The site on this Flavobacteriaceae DUF4468 domain-containing protein posed a mixed chemical problem. Aliphatic side chains from helices and a strand lay beside an acidic loop and the end of the chain, so a binder had to accommodate nonpolar surface, charge and exposed backbone together.

Target sequence: MKIKQTITLIIILISATVSFAQSTDLDKDITEINILMKENGINNKYYTQLSVSDDKLIFENVGSQYKLKNTQKREITIEKIVLKKIKLTSTNRHNRTLTSTIEIKTKGKHIYNDALKGNYSNCFIFLKVKKEEVAETVQNKIIELITKLQA

Starting nanobody (VHH) sequence: QVQLVESGGGLVQAGGSLRLSCAASRRSLSYMEVAWFRQAPGKEREFVAKISSSGGSTTYGDSVKGRFTISRDNAEYLVYLQMDSLKPEDTAVYYCAARRSYGVKSEFSRSSYWGQGTQVTVSS

Predicted complex (target, then binder):
């Protein structure tokens, strides 16, 4: 009887504590992802950043003005993201780096691409990393963020 | 997909109190700034109060400062508006709204999540 009550109280307290610690401010989470994506872009001038506005997860490519008259901004309806279909693919490079691609898919065409003026069912985030573990970290942090946004 | 439902409205005499509640269909309300707006017949929608996702920051409209208190219970995914010292001019439909903005600036807008409203009527 007392052991059951103690375990129940601990579970309730742990759940409440975790909820408050993780639930109230996503700025830190997004800042961490954006630092990693900037550090692992093509270079300091060409990288992807994410933001959130209401029901949209937004990826914006940042970089050189010459190439970035074609800058892509992708607005993804958060509730339509299929978390289990987020996929990381890495391709080795001769210069001791990897090109890593994080694919995000939606159920239906719920990804607006501002450069192409169209709606799509997938999009790709590109990273250039020295170790695949760094791309996996970025992918996992994005999955965790979307999990919170869809909760 | 996030649905907001207001409750606690009704008829009350001037000088009385009411407590409004805003419940969300999703736990992600805990990541959202929540506000109350009100609209009286023939008038534009007016800002009443807002509370940050953590509950650490609150803002009030001038007409309700000192009489209304916004609060939240993130464990229960609820937001409250305590309305004290009610006046006939507080008569309105009260709307709960929720939004989130991270890494970009935005305001409450038509793209935010809105409830259907609850009527508050304050009699003389």
């Amino acid at each position: 009887m007392k052991i059951k009550q103690t375990i129940t109280l601990i579970i309730i307290l742990i759940s409440a504590t975790v909820s408050f610690a993780q639930s109230t401010d996503l700025d830190k989470d997004i800042t961490e992802i954006n630092i990693l994506m900037k550090e692992n872009g093509i270079n300091n001038k060409y990288y992807t950043q994410l933001s959130v506005s209401d029901d949209k997860l937004i990826f914006e490519n940042v970089g050189s003005q010459y190439k970035l008259k074609n800058t892509q901004k992708r607005e993804i309806t958060i509730e339509k993201i299929v978390l289990k279909k987020i996929k990381l693919t890495s391709t080795n490079r001769h210069n001791r780096t990897l090109t890593s691609t994080i694919e995000i898919k939606t159920k239906g065409k719920h990804i607006y691409n501002d450069a192409l003026k169209g709606n799509y069912s997938n999009c790709f985030i590109f990273l250039k990393v020295k170790k695949e573990e760094v791309a996996e970290t970025v992918q996992n942090k994005i999955i965790e963020l979307i999990t919170k946004l869809q909760a | 997909q996030v649905q907001l439902v207001e409750s606690g409205g009704g008829l009350v005499q001037a000088g009385g109190s009411l407590r409004l509640s805003c419940a969300a269909s999703r736990r992600s309300l805990s990541y959202m700034e929540v506000a109350w707006f009100r609209q009286a017949p023939g008038k534009e929608r007016e800002f009443v109060a807002k509370i940050s996702s953590s509950g650490g920051s609150t803002t009030y409209g001038d007409s309700v400062k000192g009489r209304f208190t916004i609060s939240r219970d993130n464990a229960e995914y609820l937001v409250y508006l305590q309305m004290d010292s009610l006046k006939p001019e507080d008569t309105a439909v009260y709307y709960c709204a929720a939004r989130r903005s991270y890494g970009v600036k935005s305001e409450f807008s038509r793209s935010s999540y809105w409830g259907q409203g609850t009527q508050v009527t304050v009699s003389s």

Residues were numbered sequentially along each chain, without an antibody numbering scheme. All structures and outcomes came from computational prediction, and none was measured in an assay.

In the starting model, the binder's CDR1 met the target's C-terminal Ala151, CDR2 touched target Thr24, and CDR3 ran along target residues Ser51 to Asp55. Each candidate was compared with its parent, the best design up to that point.

## Candidate 1: Y113W

Variant Y113W showed a predicted gain in affinity. In CDR3, Tyr113 had packed against target Asp54 and Asp55 and hydrogen-bonded to Glu79. Tryptophan gave up that bond but kept the packing, and its broader ring may have covered the loop better. This candidate became the parent.

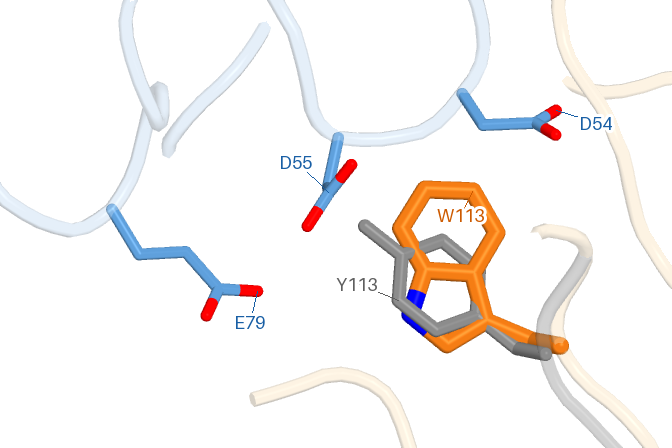
Y113W near target Asp54, Asp55 and Glu79, with the old side chain in gray, the new one in orange and target residues in blue. These views use one predicted model apiece and draw its polar contacts as dashes; only those that persist from model to model count as bonds in the text.

## Candidate 2: Y31G+W113I

The predicted effect of Y31G+W113I on binding was a large reduction. Tyr31 in CDR1 had rested against target Thr24, Leu26 and Lys148, and Trp113 against the acidic loop. With both rings removed, no reliable complex was obtained. Lost packing was a plausible cause, although the two substitutions could not be separated.

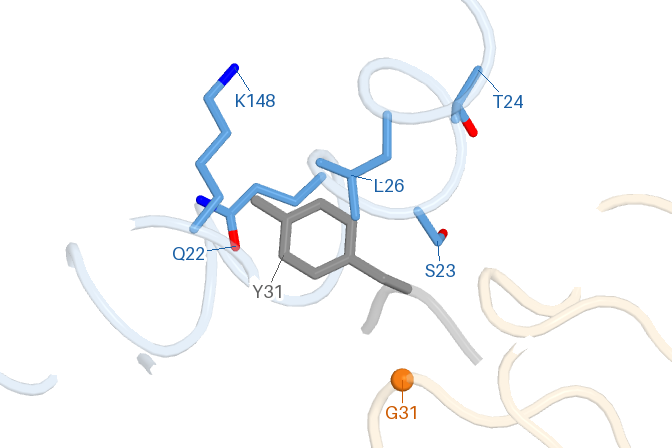
Y31G with target Thr24, Leu26 and Lys148.

## Candidate 3: R100Y+W113Y

Modeling suggested that, upon R100Y+W113Y, the binder lost affinity. Arg100 in CDR3 had packed against target Val52, Asp54 and Leu149, hydrogen-bonding to the latter two. Tyrosine added contact with target Ser53 and Ile78 and still bonded to the Leu149 backbone, while Tyr113 recovered the bond to target Glu79. However, binder Ser111 and Ser112 lost their bonds to target Asp54, and the contacts alone did not explain the net loss. The parent was retained.

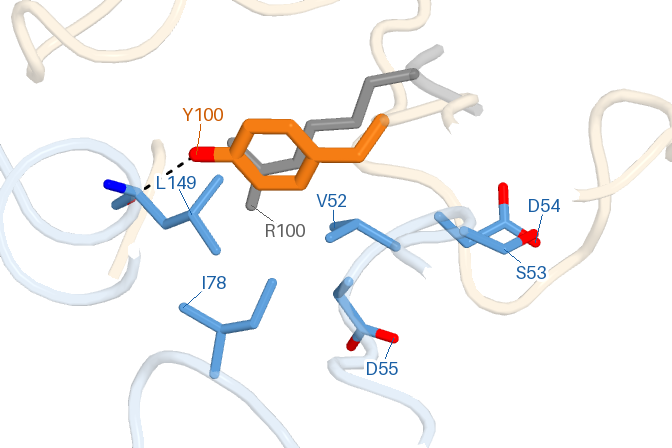
R100Y among target Val52, Asp54, Ile78 and Leu149.

## Candidate 4: R27Q+S30T

Variant R27Q+S30T showed a large predicted loss in affinity. In CDR1, Arg27 had lain against target Ala151, and Ser30 had grazed Thr24. The binder shifted, leaving Gln27 against target Phe20 and Thr30 without a stable partner. Arginine may have helped locate the loop at the target's C-terminus, but neither substitution was tested alone.

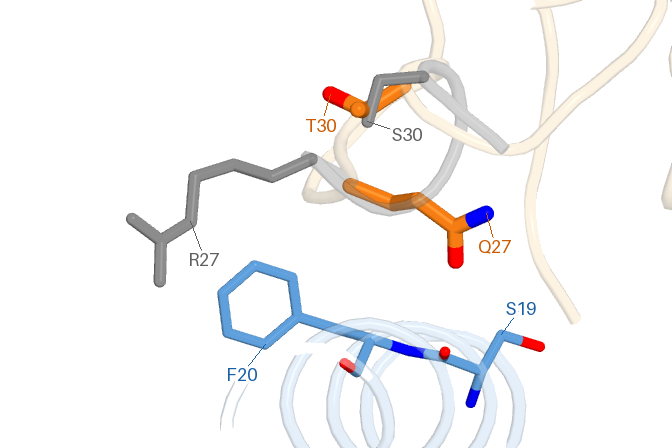
R27Q+S30T near target Ser19 and Phe20, with the parent superimposed on the new pose.

## Candidate 5: S53Y+R100Y

The computed effect of S53Y+R100Y on binding was a large reduction. Binder Ser53 in CDR2 had only brushed target Thr24, whereas Arg100 had been extensively engaged. The model could not place this candidate with confidence. R100Y had already appeared in a less favorable candidate, and a bulky ring in CDR2 may have added strain.

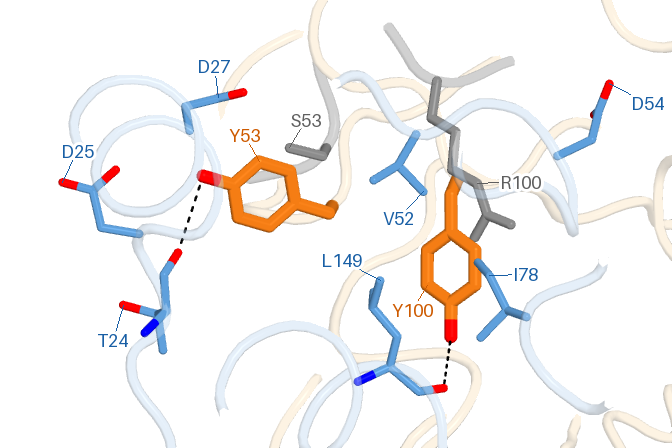
S53Y+R100Y with target Thr24, Asp27, Val52, Asp54 and Leu149.

## Candidate 6: R100F+W113Y

Modeling suggested that, upon R100F+W113Y, the binder gained affinity. Phe100 gave up arginine's side-chain hydrogen bonds, kept the backbone pairing with target Asp54, and packed against Val52, Ile78 and Leu149. Tyr113 again bonded to target Glu79. Binder Arg99 newly engaged target Ser53 and Asp54, and binder Ser28 packed against target Leu149.

This candidate differed from candidate 3 only by the hydroxyl at position 100, suggesting that the aliphatic cluster preferred a ring with a nonpolar tip. It became the parent.

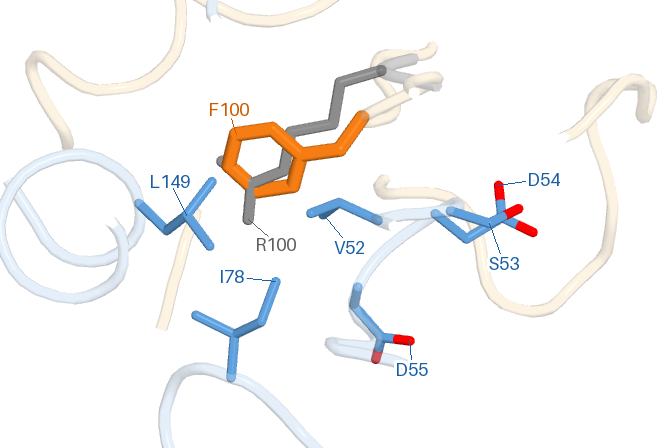
R100F among target Val52, Asp54, Ile78 and Leu149.

## Candidate 7: R26Q+S112K

Variant R26Q+S112K showed a large predicted loss in affinity. Arg26 in CDR1 had bonded to the backbone of target Gln150 and packed against Ala151, which glutamine scarcely reached. In CDR3, Lys112 exchanged serine's hydrogen bond to target Asp54 for packing against Asp55, and binder Arg99 lost its salt bridge to Asp54. Either substitution could have been responsible.

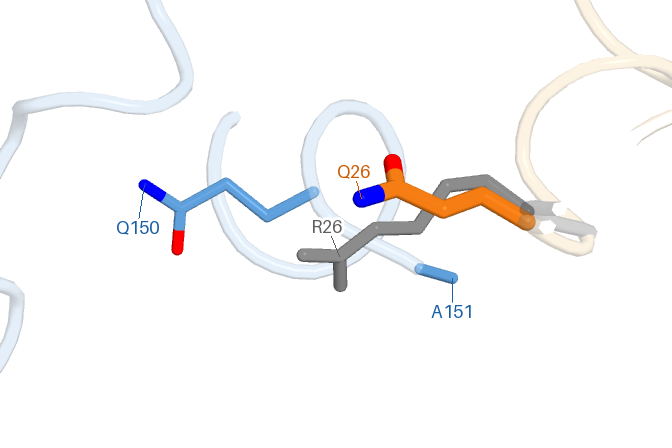
R26Q beside target Gln150 and Ala151.

## Candidate 8: S28E+S111T

The predicted effect of S28E+S111T on binding was a large reduction, and no dependable pose emerged. Ser28 in CDR1 had bonded to the backbone of target Leu149 and Ala151, while Ser111 in CDR3 had touched Asp54. Glutamate may have been repelled by the target's terminal carboxylate, although a contribution from threonine could not be excluded.

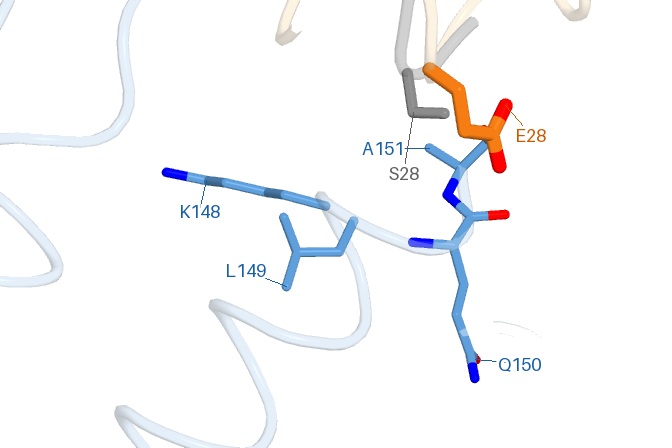
S28E near target Leu149 and Ala151, with the variant superimposed on the parent's pose.

## Candidate 9: Y31K+G103D

Modeling suggested that, upon Y31K+G103D, the binder lost much of its affinity, and its placement became uncertain. Lysine replaced the ring beside target Leu26 and Lys148, risking charge repulsion. Aspartate added bulk and charge in CDR3, where Gly103 had skimmed target Ser51. Both candidates lacking Tyr31 thus fared poorly, though each carried a second substitution.

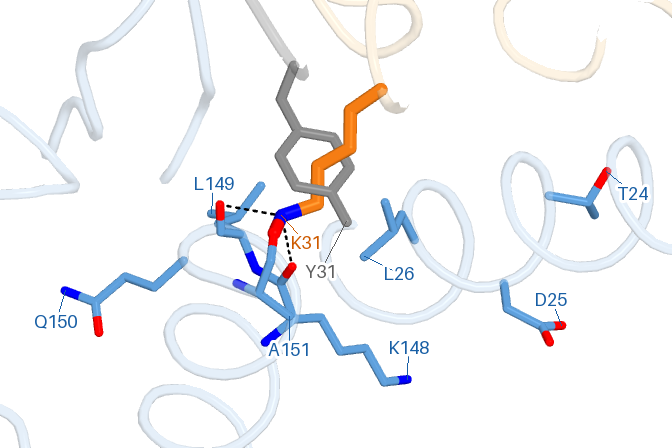
Y31K with target Thr24, Leu26 and Lys148.

## Candidate 10: F100W

Variant F100W showed a large predicted loss in affinity. Tryptophan retained the backbone pairing and the contacts with target Val52, Ile78 and Leu149, but packed against Asp55 instead of Asp54. Binder Ser28 also lost its packing against target Leu149. Together with the tyrosine result, this suggested that the site poorly accommodated rings larger or more polar than phenylalanine's.

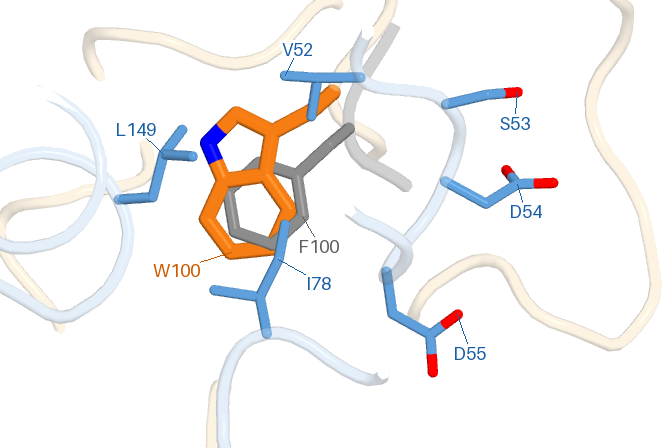
F100W among target Val52, Asp55, Ile78 and Leu149.

## Candidate 11: Y102H

The computed effect of Y102H on binding was a reduction. Tyr102 in CDR3 had packed against target Leu26, Asp27, Ile30 and Val52. Histidine kept the backbone pairing with Val52 and gained a hydrogen bond to Asp27, but no longer packed against Val52. The new bond apparently did not repay the loss of nonpolar coverage.

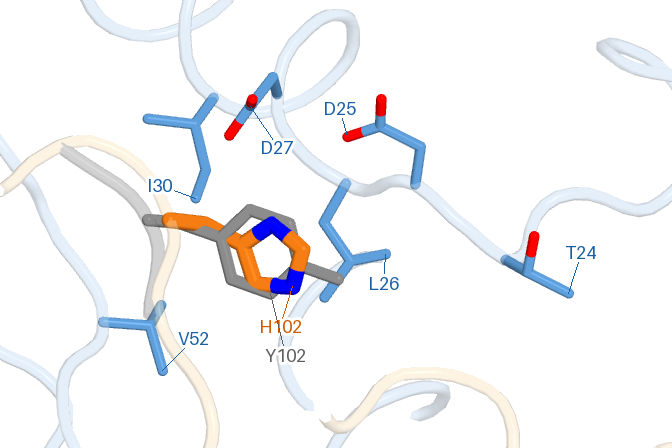
Y102H with target Leu26, Asp27, Ile30 and Val52.

## Candidate 12: R99F

Modeling suggested that, upon R99F, the binder lost much of its affinity. Arg99 in CDR3 had formed a salt bridge with target Asp54 and a hydrogen bond with target Ser53. Phenylalanine could supply neither, which probably explained why no credible binding mode was found.

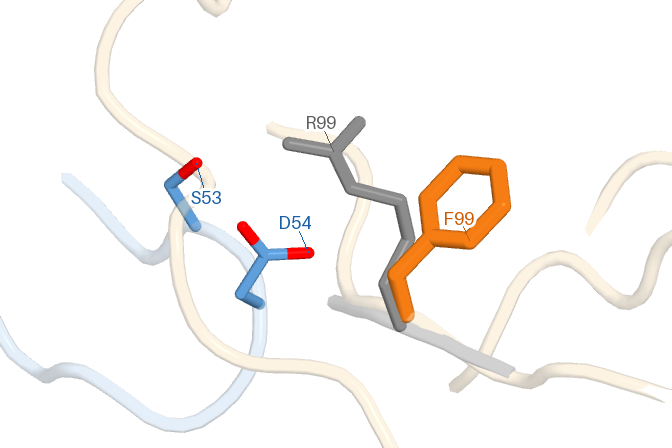
R99F near target Ser53 and Asp54, with the variant superimposed on the parent's pose.

## Candidate 13: S112A

Variant S112A showed a large predicted loss in affinity and could not be positioned reliably. Ser112 had hydrogen-bonded to target Asp54. Because alanine removed only the hydroxyl, that group appeared important for securing CDR3 to the acidic loop.

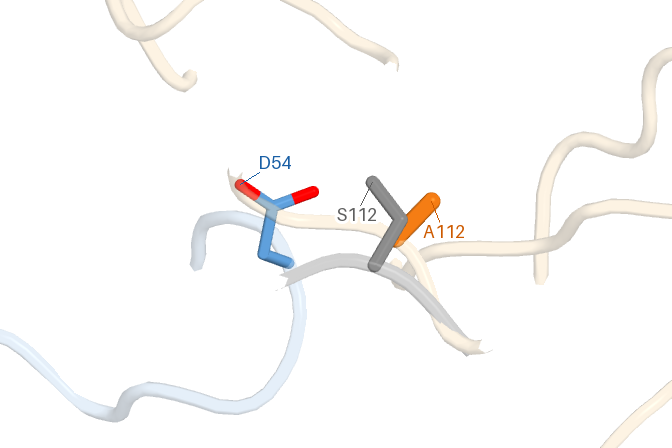
S112A near target Asp54, with the variant superimposed on the parent's pose.

## Candidate 14: S109T+S112T

The predicted effect of S109T+S112T on binding was a reduction. Both CDR3 serines had bonded to target Asp54. Thr112 preserved its bond, but Thr109 made only marginal contact, and binder Arg99 and Ser106 lost their bonds to target Ser53. One or both added methyl groups may have disturbed this compact network.

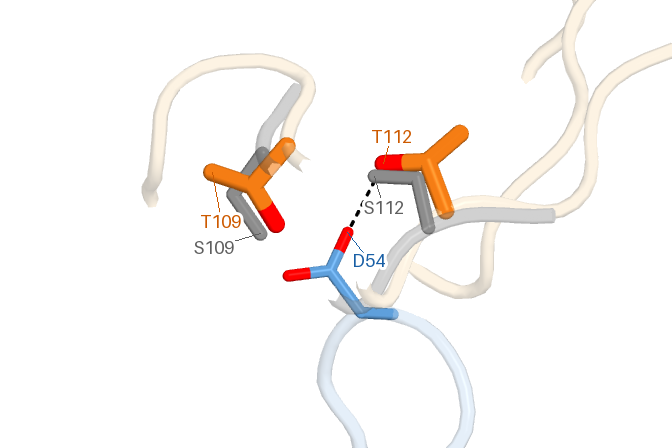
S109T+S112T around target Asp54.

## Candidate 15: S53L

Modeling suggested that, upon S53L, the binder lost affinity. Serine's faint contact with target Thr24 gave way to no persistent contact, and binder Arg27 stopped packing against target Ala151. Like tyrosine earlier, leucine may have been too bulky here, although the contacts offered no clear explanation.

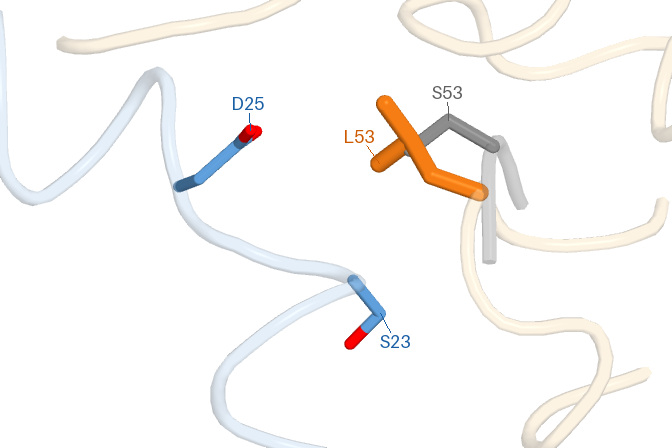
S53L near target Ser23 and Asp25.

## Candidate 16: S109Q

Variant S109Q showed a large predicted loss in affinity. Unlike serine, glutamine made no lasting contact with target Asp54, which also lost its salt bridge to binder Arg99 and its packing with binder Ser111. As with threonine, a larger polar side chain seemed unable to reproduce serine's geometry.

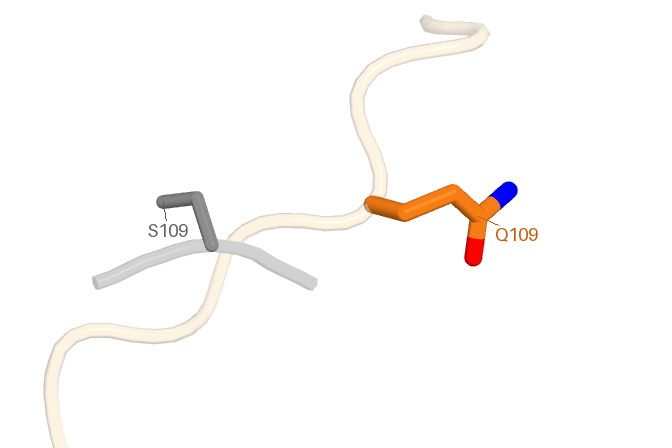
S109Q with the parent superimposed on the new pose and no target residue close enough to be drawn.

## Resulting design

Candidate 6 was the best design overall, with a confidently modeled interface and better predicted binding than the start. Because position 113 had reverted to tyrosine, R100F was its only net substitution.

Final sequence: QVQLVESGGGLVQAGGSLRLSCAASRRSLSYMEVAWFRQAPGKEREFVAKISSSGGSTTYGDSVKGRFTISRDNAEYLVYLQMDSLKPEDTAVYYCAARFSYGVKSEFSRSSYWGQGTQVTVSS

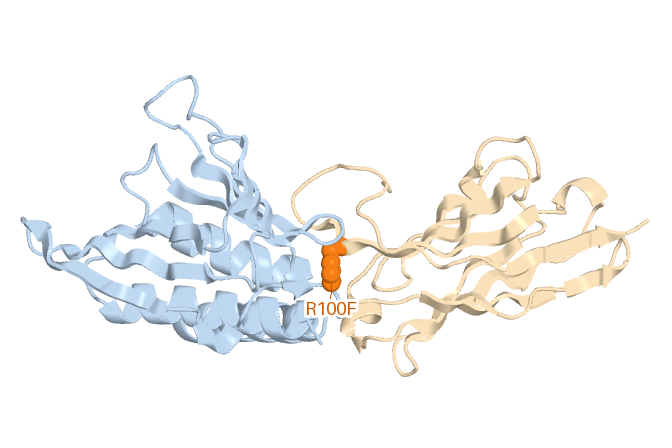
The final complex, with the target in pale blue, the binder in pale orange and the substituted Phe100 side chain as orange spheres.

The predictions favored aromatic packing beside a compact polar network. Binder position 100 was best served by phenylalanine against target Val52, Ile78 and Leu149, and position 102 by tyrosine against target Leu26, Ile30 and Val52. Target Asp54 called for arginine at binder position 99 and small hydroxyl side chains at 109 and 112. Position 113 accepted tyrosine or tryptophan, the latter tested only alongside Arg100. Paired substitutions gave weaker support for keeping binder Arg26, Arg27, Ser28 and Tyr31 near the target's C-terminus.

The models disfavored larger or more polar rings at binder position 100, histidine at 102, added bulk at 53 or 109, and removal of the charge or hydroxyls that engaged target Asp54.